# Designing a nanobody against a DUF4258 protein

The target was a bacterial DUF4258 domain-containing protein.

Target sequence: MWDERLVGAIVRAAREDLQQQKWARDFADKLKERGITISLLNRAIIDADAIVLYRHKGRYVIGFCHERLQIIAAWSPRHPSRWVTSFRRPEVLRYLLRAEDAELLWAKG

Starting nanobody, numbered sequentially like the target: EVQLQASGGGFVQPGGSLRLSCAASGYLFRFLPVGWFRQAPGKEREFVSAITPGSKPKTYYADSVKGRFTISRDNSKNTVYLQMNSLRAEDTATYYCAPVEVDDSGNIYYDYDYWGQGTQVTVSS

Here is the predicted structure of the unmutated complex.
Amino acid sequence: MWDERLVGAIVRAAREDLQQQKWARDFADKLKERGITISLLNRAIIDADAIVLYRHKGRYVIGFCHERLQIIAAWSPRHPSRWVTSFRRPEVLRYLLRAEDAELLWAKG
Amino acid sequence: EVQLQASGGGFVQPGGSLRLSCAASGYLFRFLPVGWFRQAPGKEREFVSAITPGSKPKTYYADSVKGRFTISRDNSKNTVYLQMNSLRAEDTATYYCAPVEVDDSGNIYYDYDYWGQGTQVTVSS
Repeated sequence: MWDERLVGAIVRAAREDLQQQKWARDFADKLKERGITISLLNRAIIDADAIVLYRHKGRYVIGFCHERLQIIAAWSPRHPSRWVTSFRRPEVLRYLLRAEDAELLWAKG
Repeated sequence: EVQLQASGGGFVQPGGSLRLSCAASGYLFRFLPVGWFRQAPGKEREFVSAITPGSKPKTYYADSVKGRFTISRDNSKNTVYLQMNSLRAEDTATYYCAPVEVDDSGNIYYDYDYWGQGTQVTVSS
């Protein structure tokens, strides 16, 4: 059961990790190659349309989905590499939820 | 930061039951697969059971405990449980819980950085 306080705590933690550069070794290179700025990531996190639990390369991650910006930003609840990947595509939420073990955790009203 | 606390161990006769709890203080725990492991004196730590996150969790068991142990989780209490029935002398060990990773084949991977204190289970006649 998700409420605004839990969502706020998750968003705050994800943004703090981004500011502290707690990310996988290749995360910054992926962003540069994909034209995704830190500013764009912050917007996608703050104004996310949905938060999804899904698997990225076999590991459970939390995906912040922004439909208008067509961005998915994947943040790991597991130390030590918090930020894992980000990419852009149409219909980002539908794309993530097609996986059998993906689960919508929260959606904007 | 996730901190895990295993509890619920004790002394029990063969055939008896115990329920272990693995509690976490952080809200991220409900998004992690969690496993139970055990270690008897002079032996290597071995896998016991694991449960994946989400509303439709998958469960995994070592062959030695299938049918006797049941893993479950309660996200509202931020807790994973291990119900141990039909206990045997060979179940005597210190039991630990930890975050794990589970691949598509069901292989279980763990990281020592998340180990907490264990809880002792002693099964004696």

Every structure and binding effect described here was inferred by computation, and none was measured.

## The CDR2 and CDR3 loops

The first design carried G54K+E101L+D104E, and the parent, our starting nanobody, was predicted to be by far the better binder. In the parent, CDR2's G54 only grazed target L53 and E103, while CDR3's E101 and D104 formed salt bridges with target R78 and R55. The variant could not be placed reliably. Leucine cannot pair with an arginine's charge, but any of the three mutations might have been responsible.

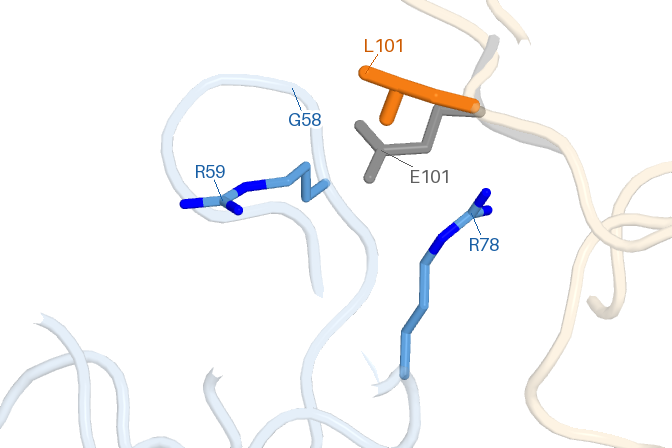
E101L near target G58, R59 and R78, overlaid on the parent's pose, with the old side chain gray, the new one orange and target residues blue. The close-ups each come from a single predicted structure, whose polar contacts are dashed; the text counts only contacts that most of the models share.

Given G54D+D111G, the nanobody was expected to bind worse. Binder D111 had only brushed target R78, and no dependable pose emerged. An aspartate at 54 might be repelled by target E103, though that remained a guess.

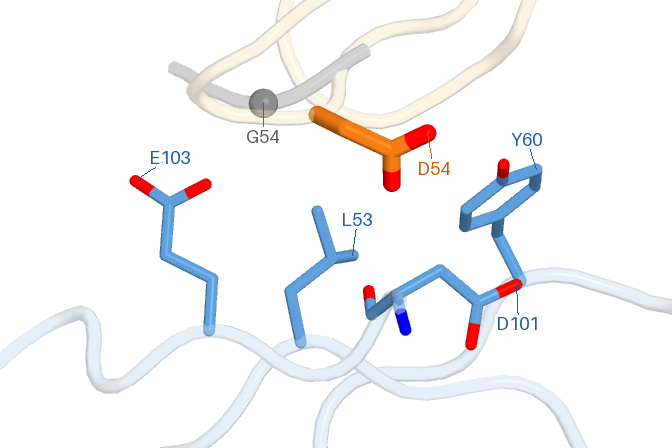
G54D overlaid on the parent's pose, near target L53, Y60, D101 and E103.

## CDR1 and its neighbors

With L28F, predicted affinity improved. In CDR1, leucine had rested against target W75 and P77. Phenylalanine kept both and also reached A9, I10 and A13 on a target helix, suggesting that the larger ring filled this hydrophobic patch more completely. Nearby, binder R30 gained a salt bridge to target D3, and binder F31 traded target W2 for L6. This design became the parent.

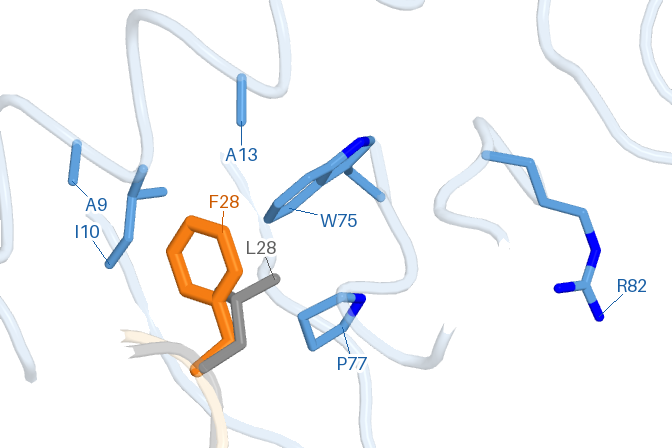
L28F among target A9, I10, A13, W75 and P77.

F31M+S55G+V102F was predicted to bind more loosely than the parent. Binder F31 had contacted target L6, I10, L53, I62 and L105; methionine held only I10 and I62 of these, adding W2 and P77. Binder G55 preserved the backbone hydrogen bond to target E103, but F102 lost valine's backbone bond to target R55. Binder F28 also slipped off target A9 and A13. Poorer packing and the missing bond were both plausible causes.

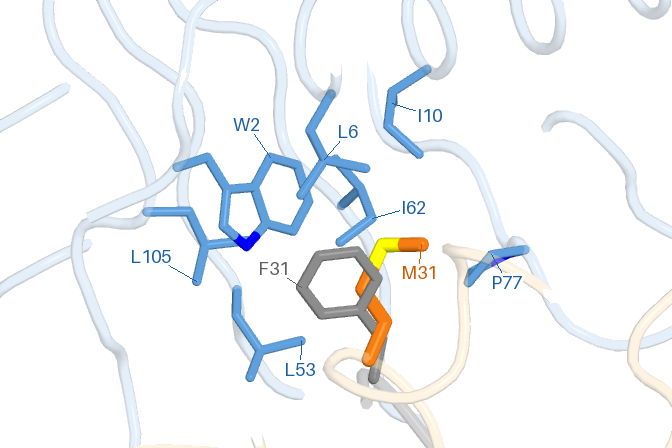
F31M with target W2, L6, I10, L53, I62, P77 and L105.

L32D fell far short of the parent in predicted binding. The CDR1 leucine had lain against target R78, so an aspartate might seem a natural partner, yet the model found no convincing complex. The contacts did not explain why.

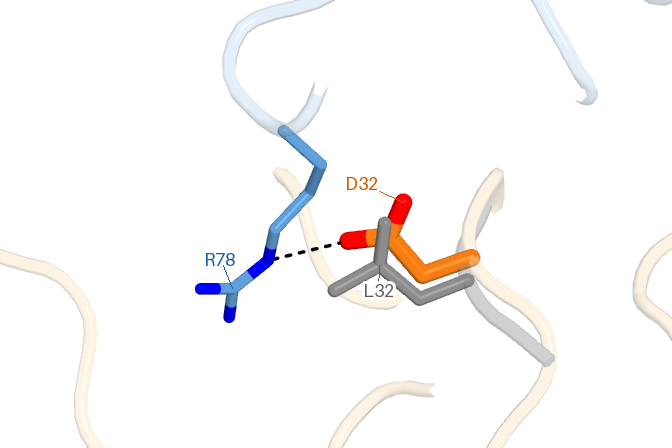
L32D beside target R78.

As a variant of the same parent, L32D+Y114W was predicted to be a much weaker binder. Y114, in CDR3, had packed against target H79 and hydrogen-bonded to its backbone. Tryptophan lacks tyrosine's hydroxyl, but L32D alone had already left the pose uncertain, so we learned little about position 114.

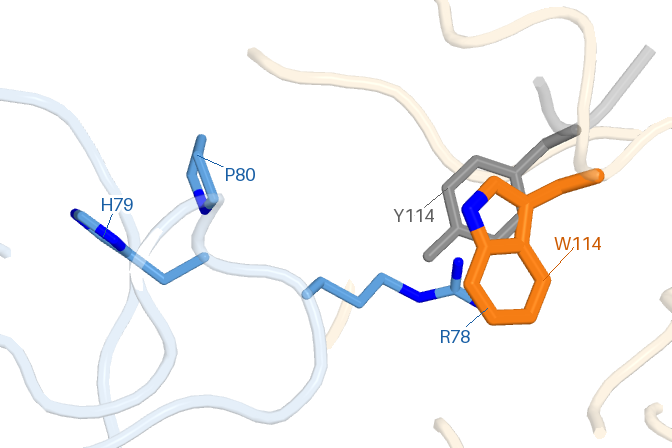
Y114W near target R78, H79 and P80.

## Along the target's strands and loops

Between P53G and the parent, the predictions favored the parent by a wide margin. This CDR2 proline sat against target L53 and Y60, and the glycine variant had no reliable pose. Glycine gives up both the ring's packing surface and its restraint on the backbone, and either could have mattered.

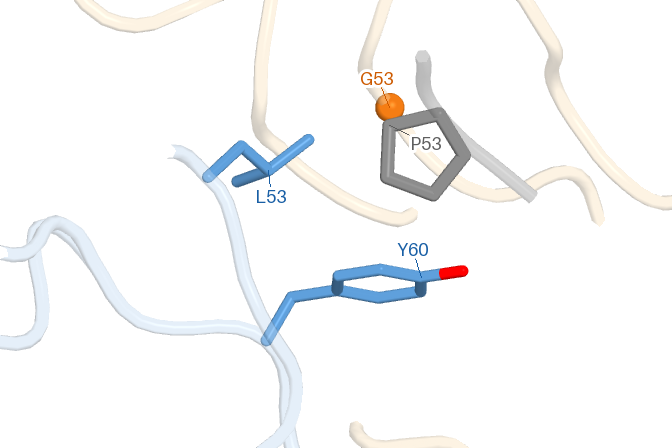
P53G beside target L53 and Y60.

With D104T, the nanobody was expected to bind about as well as before. The salt bridge to target R55 gave way to a glancing contact, so that charge pair appeared dispensable. The parent was kept.

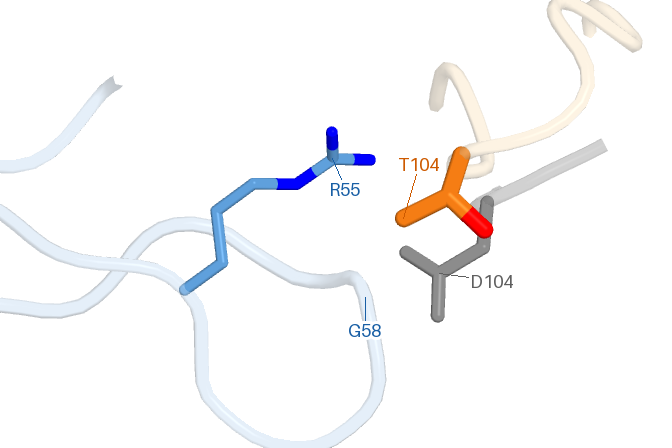
D104T near target R55 and G58.

Predicted affinity dropped sharply with F28Y+D104E+Y114H. The parent's residues had occupied the hydrophobic patch around target W75, paired with target R55 and bonded to target H79, respectively. The variant's placement was uncertain. Burying a hydroxyl at 28 could be costly, but the mutations were not tested separately.

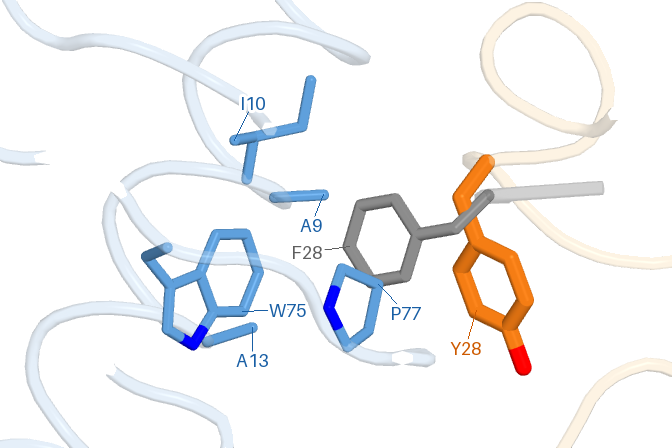
F28Y among target A9, I10, A13, W75 and P77.

P53M was modelled as a far looser binder than the parent, again without a trustworthy pose. Methionine offered ample nonpolar surface for target L53 and Y60. Together with glycine, it suggested that proline's particular shape or rigidity was what counted.

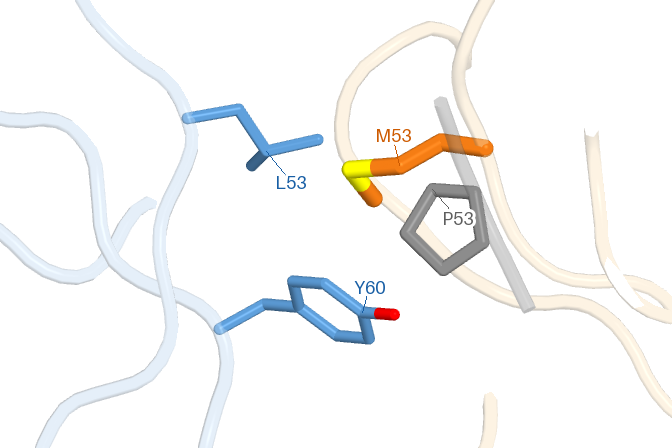
P53M beside target L53 and Y60.

L32D+D103Y badly underperformed the parent in the predictions. Binder D103, in CDR3, had made only slight contact with target R55, and no clear pose was found. Because L32D had done as poorly by itself, the tyrosine could not be judged.

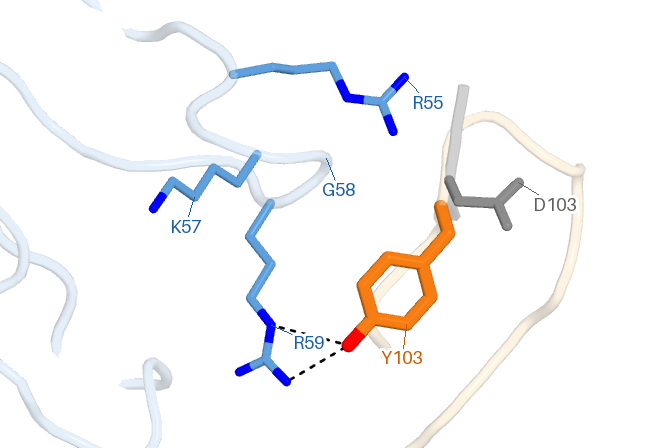
D103Y near target R55, K57, G58 and R59.

## Around target R78 and Y60

L32D+P33A+Y114W was computed to be a stronger binder than the parent. Binder D32 kept leucine's contact with target R78 and added a salt bridge. A33 packed against target Y60 as proline had, and W114 lay against target R78 and H79, without tyrosine's hydrogen bond. Binder V2 and Y27 also reached target H79, while salt bridges from binder R30 to target D3 and binder E101 to target R59 disappeared.

This design differed from L32D+Y114W only by P33A, so alanine made the difference in that setting. Perhaps removing proline freed CDR1 to position the aspartate, although P33A was never tested alone. All three mutations passed into the new parent.

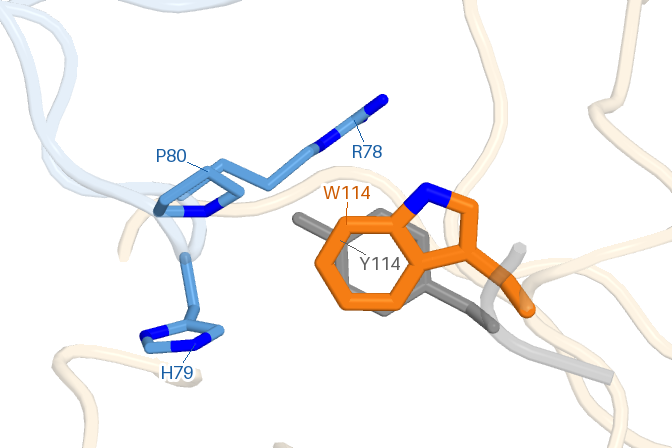
Y114W near target R78, H79 and P80, with the old binder overlaid on the new pose.

Set against T52V+P53F+D103K, the parent was predicted to be much the better binder. Binder T52 and P53 had both leaned on target Y60, and the variant had no credible pose. Losing the proline fitted the earlier pattern, though a lysine near target R55 might also have been unfavorable.

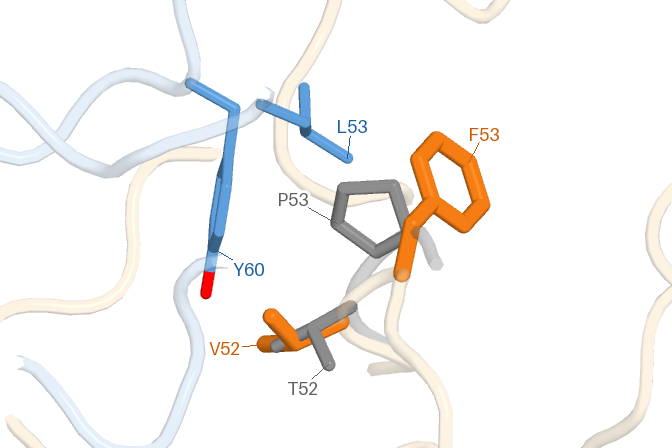
T52V+P53F overlaid on the parent's pose, beside target L53 and Y60.

Given D103Y+Y112S, the nanobody was expected to bind better. Where aspartate had grazed target R55, tyrosine packed against target K57 and G58 and hydrogen-bonded to the K57 backbone. Binder position 112 made no lasting target contact before or after. The new contacts pointed toward tyrosine, but serine could have helped indirectly. Both were carried into the next parent.

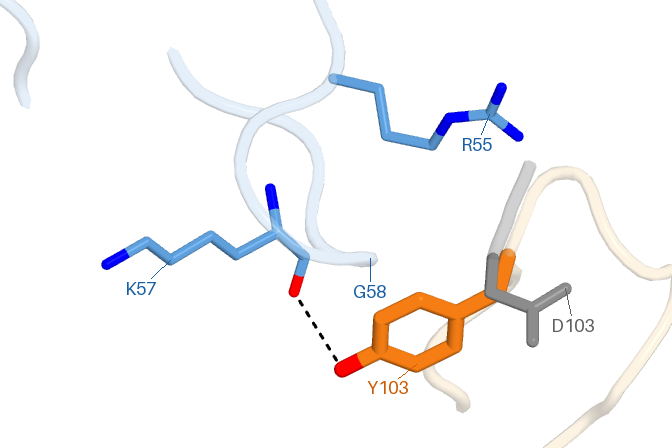
D103Y with target R55, K57 and G58.

## The hydrophobic surface facing CDR1 and CDR2

Modelled affinity diminished greatly with Y27F+F31G+P53I, and no pose could be trusted. Binder Y27 had packed against target L6 and A9 and hydrogen-bonded to the L6 backbone. The mutations removed its hydroxyl, the broadly packed F31 ring and the CDR2 proline together, so their costs could not be separated.

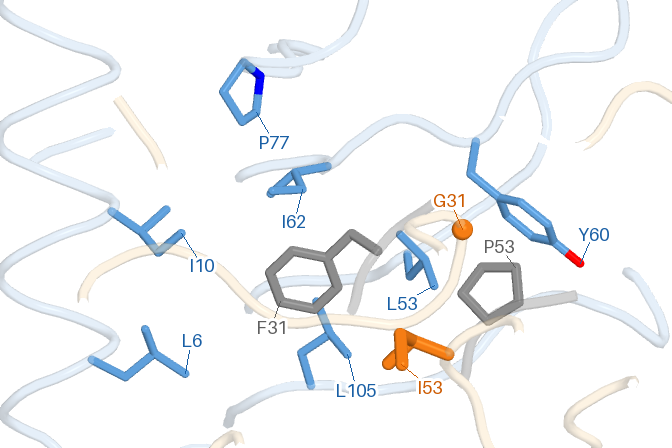
F31G+P53I with target L6, I10, L53, Y60, I62, P77 and L105.

F28L was predicted to bind far more loosely than the parent. Leucine retained target I10 and P77 but lost A9, A13 and W75. Elsewhere, binder V2 left target H79, and binder W114 picked up target R78. This reversal supported the inference that the patch favored phenylalanine's larger surface.

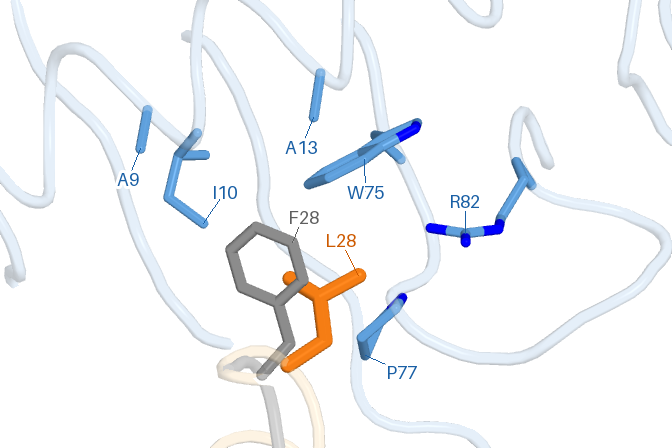
F28L among target A9, I10, A13, W75 and P77.

T52M+P53D stood far below the parent in predicted binding, with no reliable pose. It replaced two binder residues that packed against target Y60, one with a charged side chain. Like every design that replaced P53, it fared poorly, though T52M may have contributed.

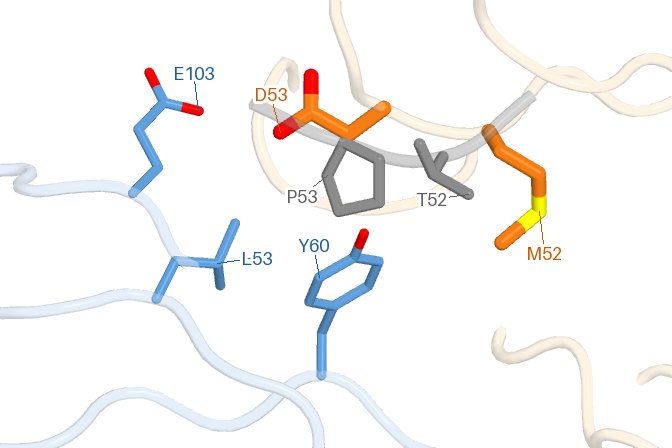
T52M+P53D near target L53, Y60 and E103.

## What the target favored

The best design carried L28F+L32D+P33A+D103Y+Y112S+Y114W. It was predicted to bind far better than the starting nanobody, with a confidently modelled interface.

Final sequence: EVQLQASGGGFVQPGGSLRLSCAASGYFFRFDAVGWFRQAPGKEREFVSAITPGSKPKTYYADSVKGRFTISRDNSKNTVYLQMNSLRAEDTATYYCAPVEVYDSGNIYYDSDWWGQGTQVTVSS

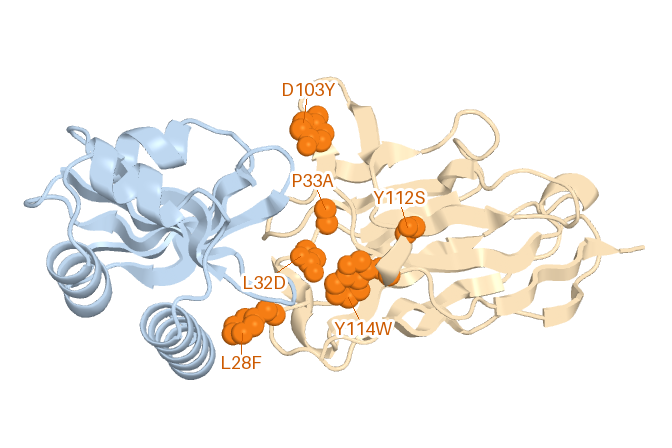
The final complex, with the target pale blue, the binder pale orange and side chains that differ from the start as orange spheres.

The predictions favored aromatic packing from CDR1. The clearest case was binder F28, spanning target A9, I10, A13, W75 and P77. Binder Y27 and F31 extended that surface, though they were only changed alongside other residues. In CDR2, proline was favored at 53, against target L53 and Y60.

Around target R78 and H79, the favored combination was an aspartate at binder 32, alanine at 33 and tryptophan at 114. In CDR3, V102 supplied backbone hydrogen bonds to target R55 and G58, and Y103, introduced with S112, reached target K57 and G58. Binder position 104 did not appear to need its charge.

The predictions argued against shrinking F28 to leucine, replacing P53, or introducing D32 while proline remained at 33.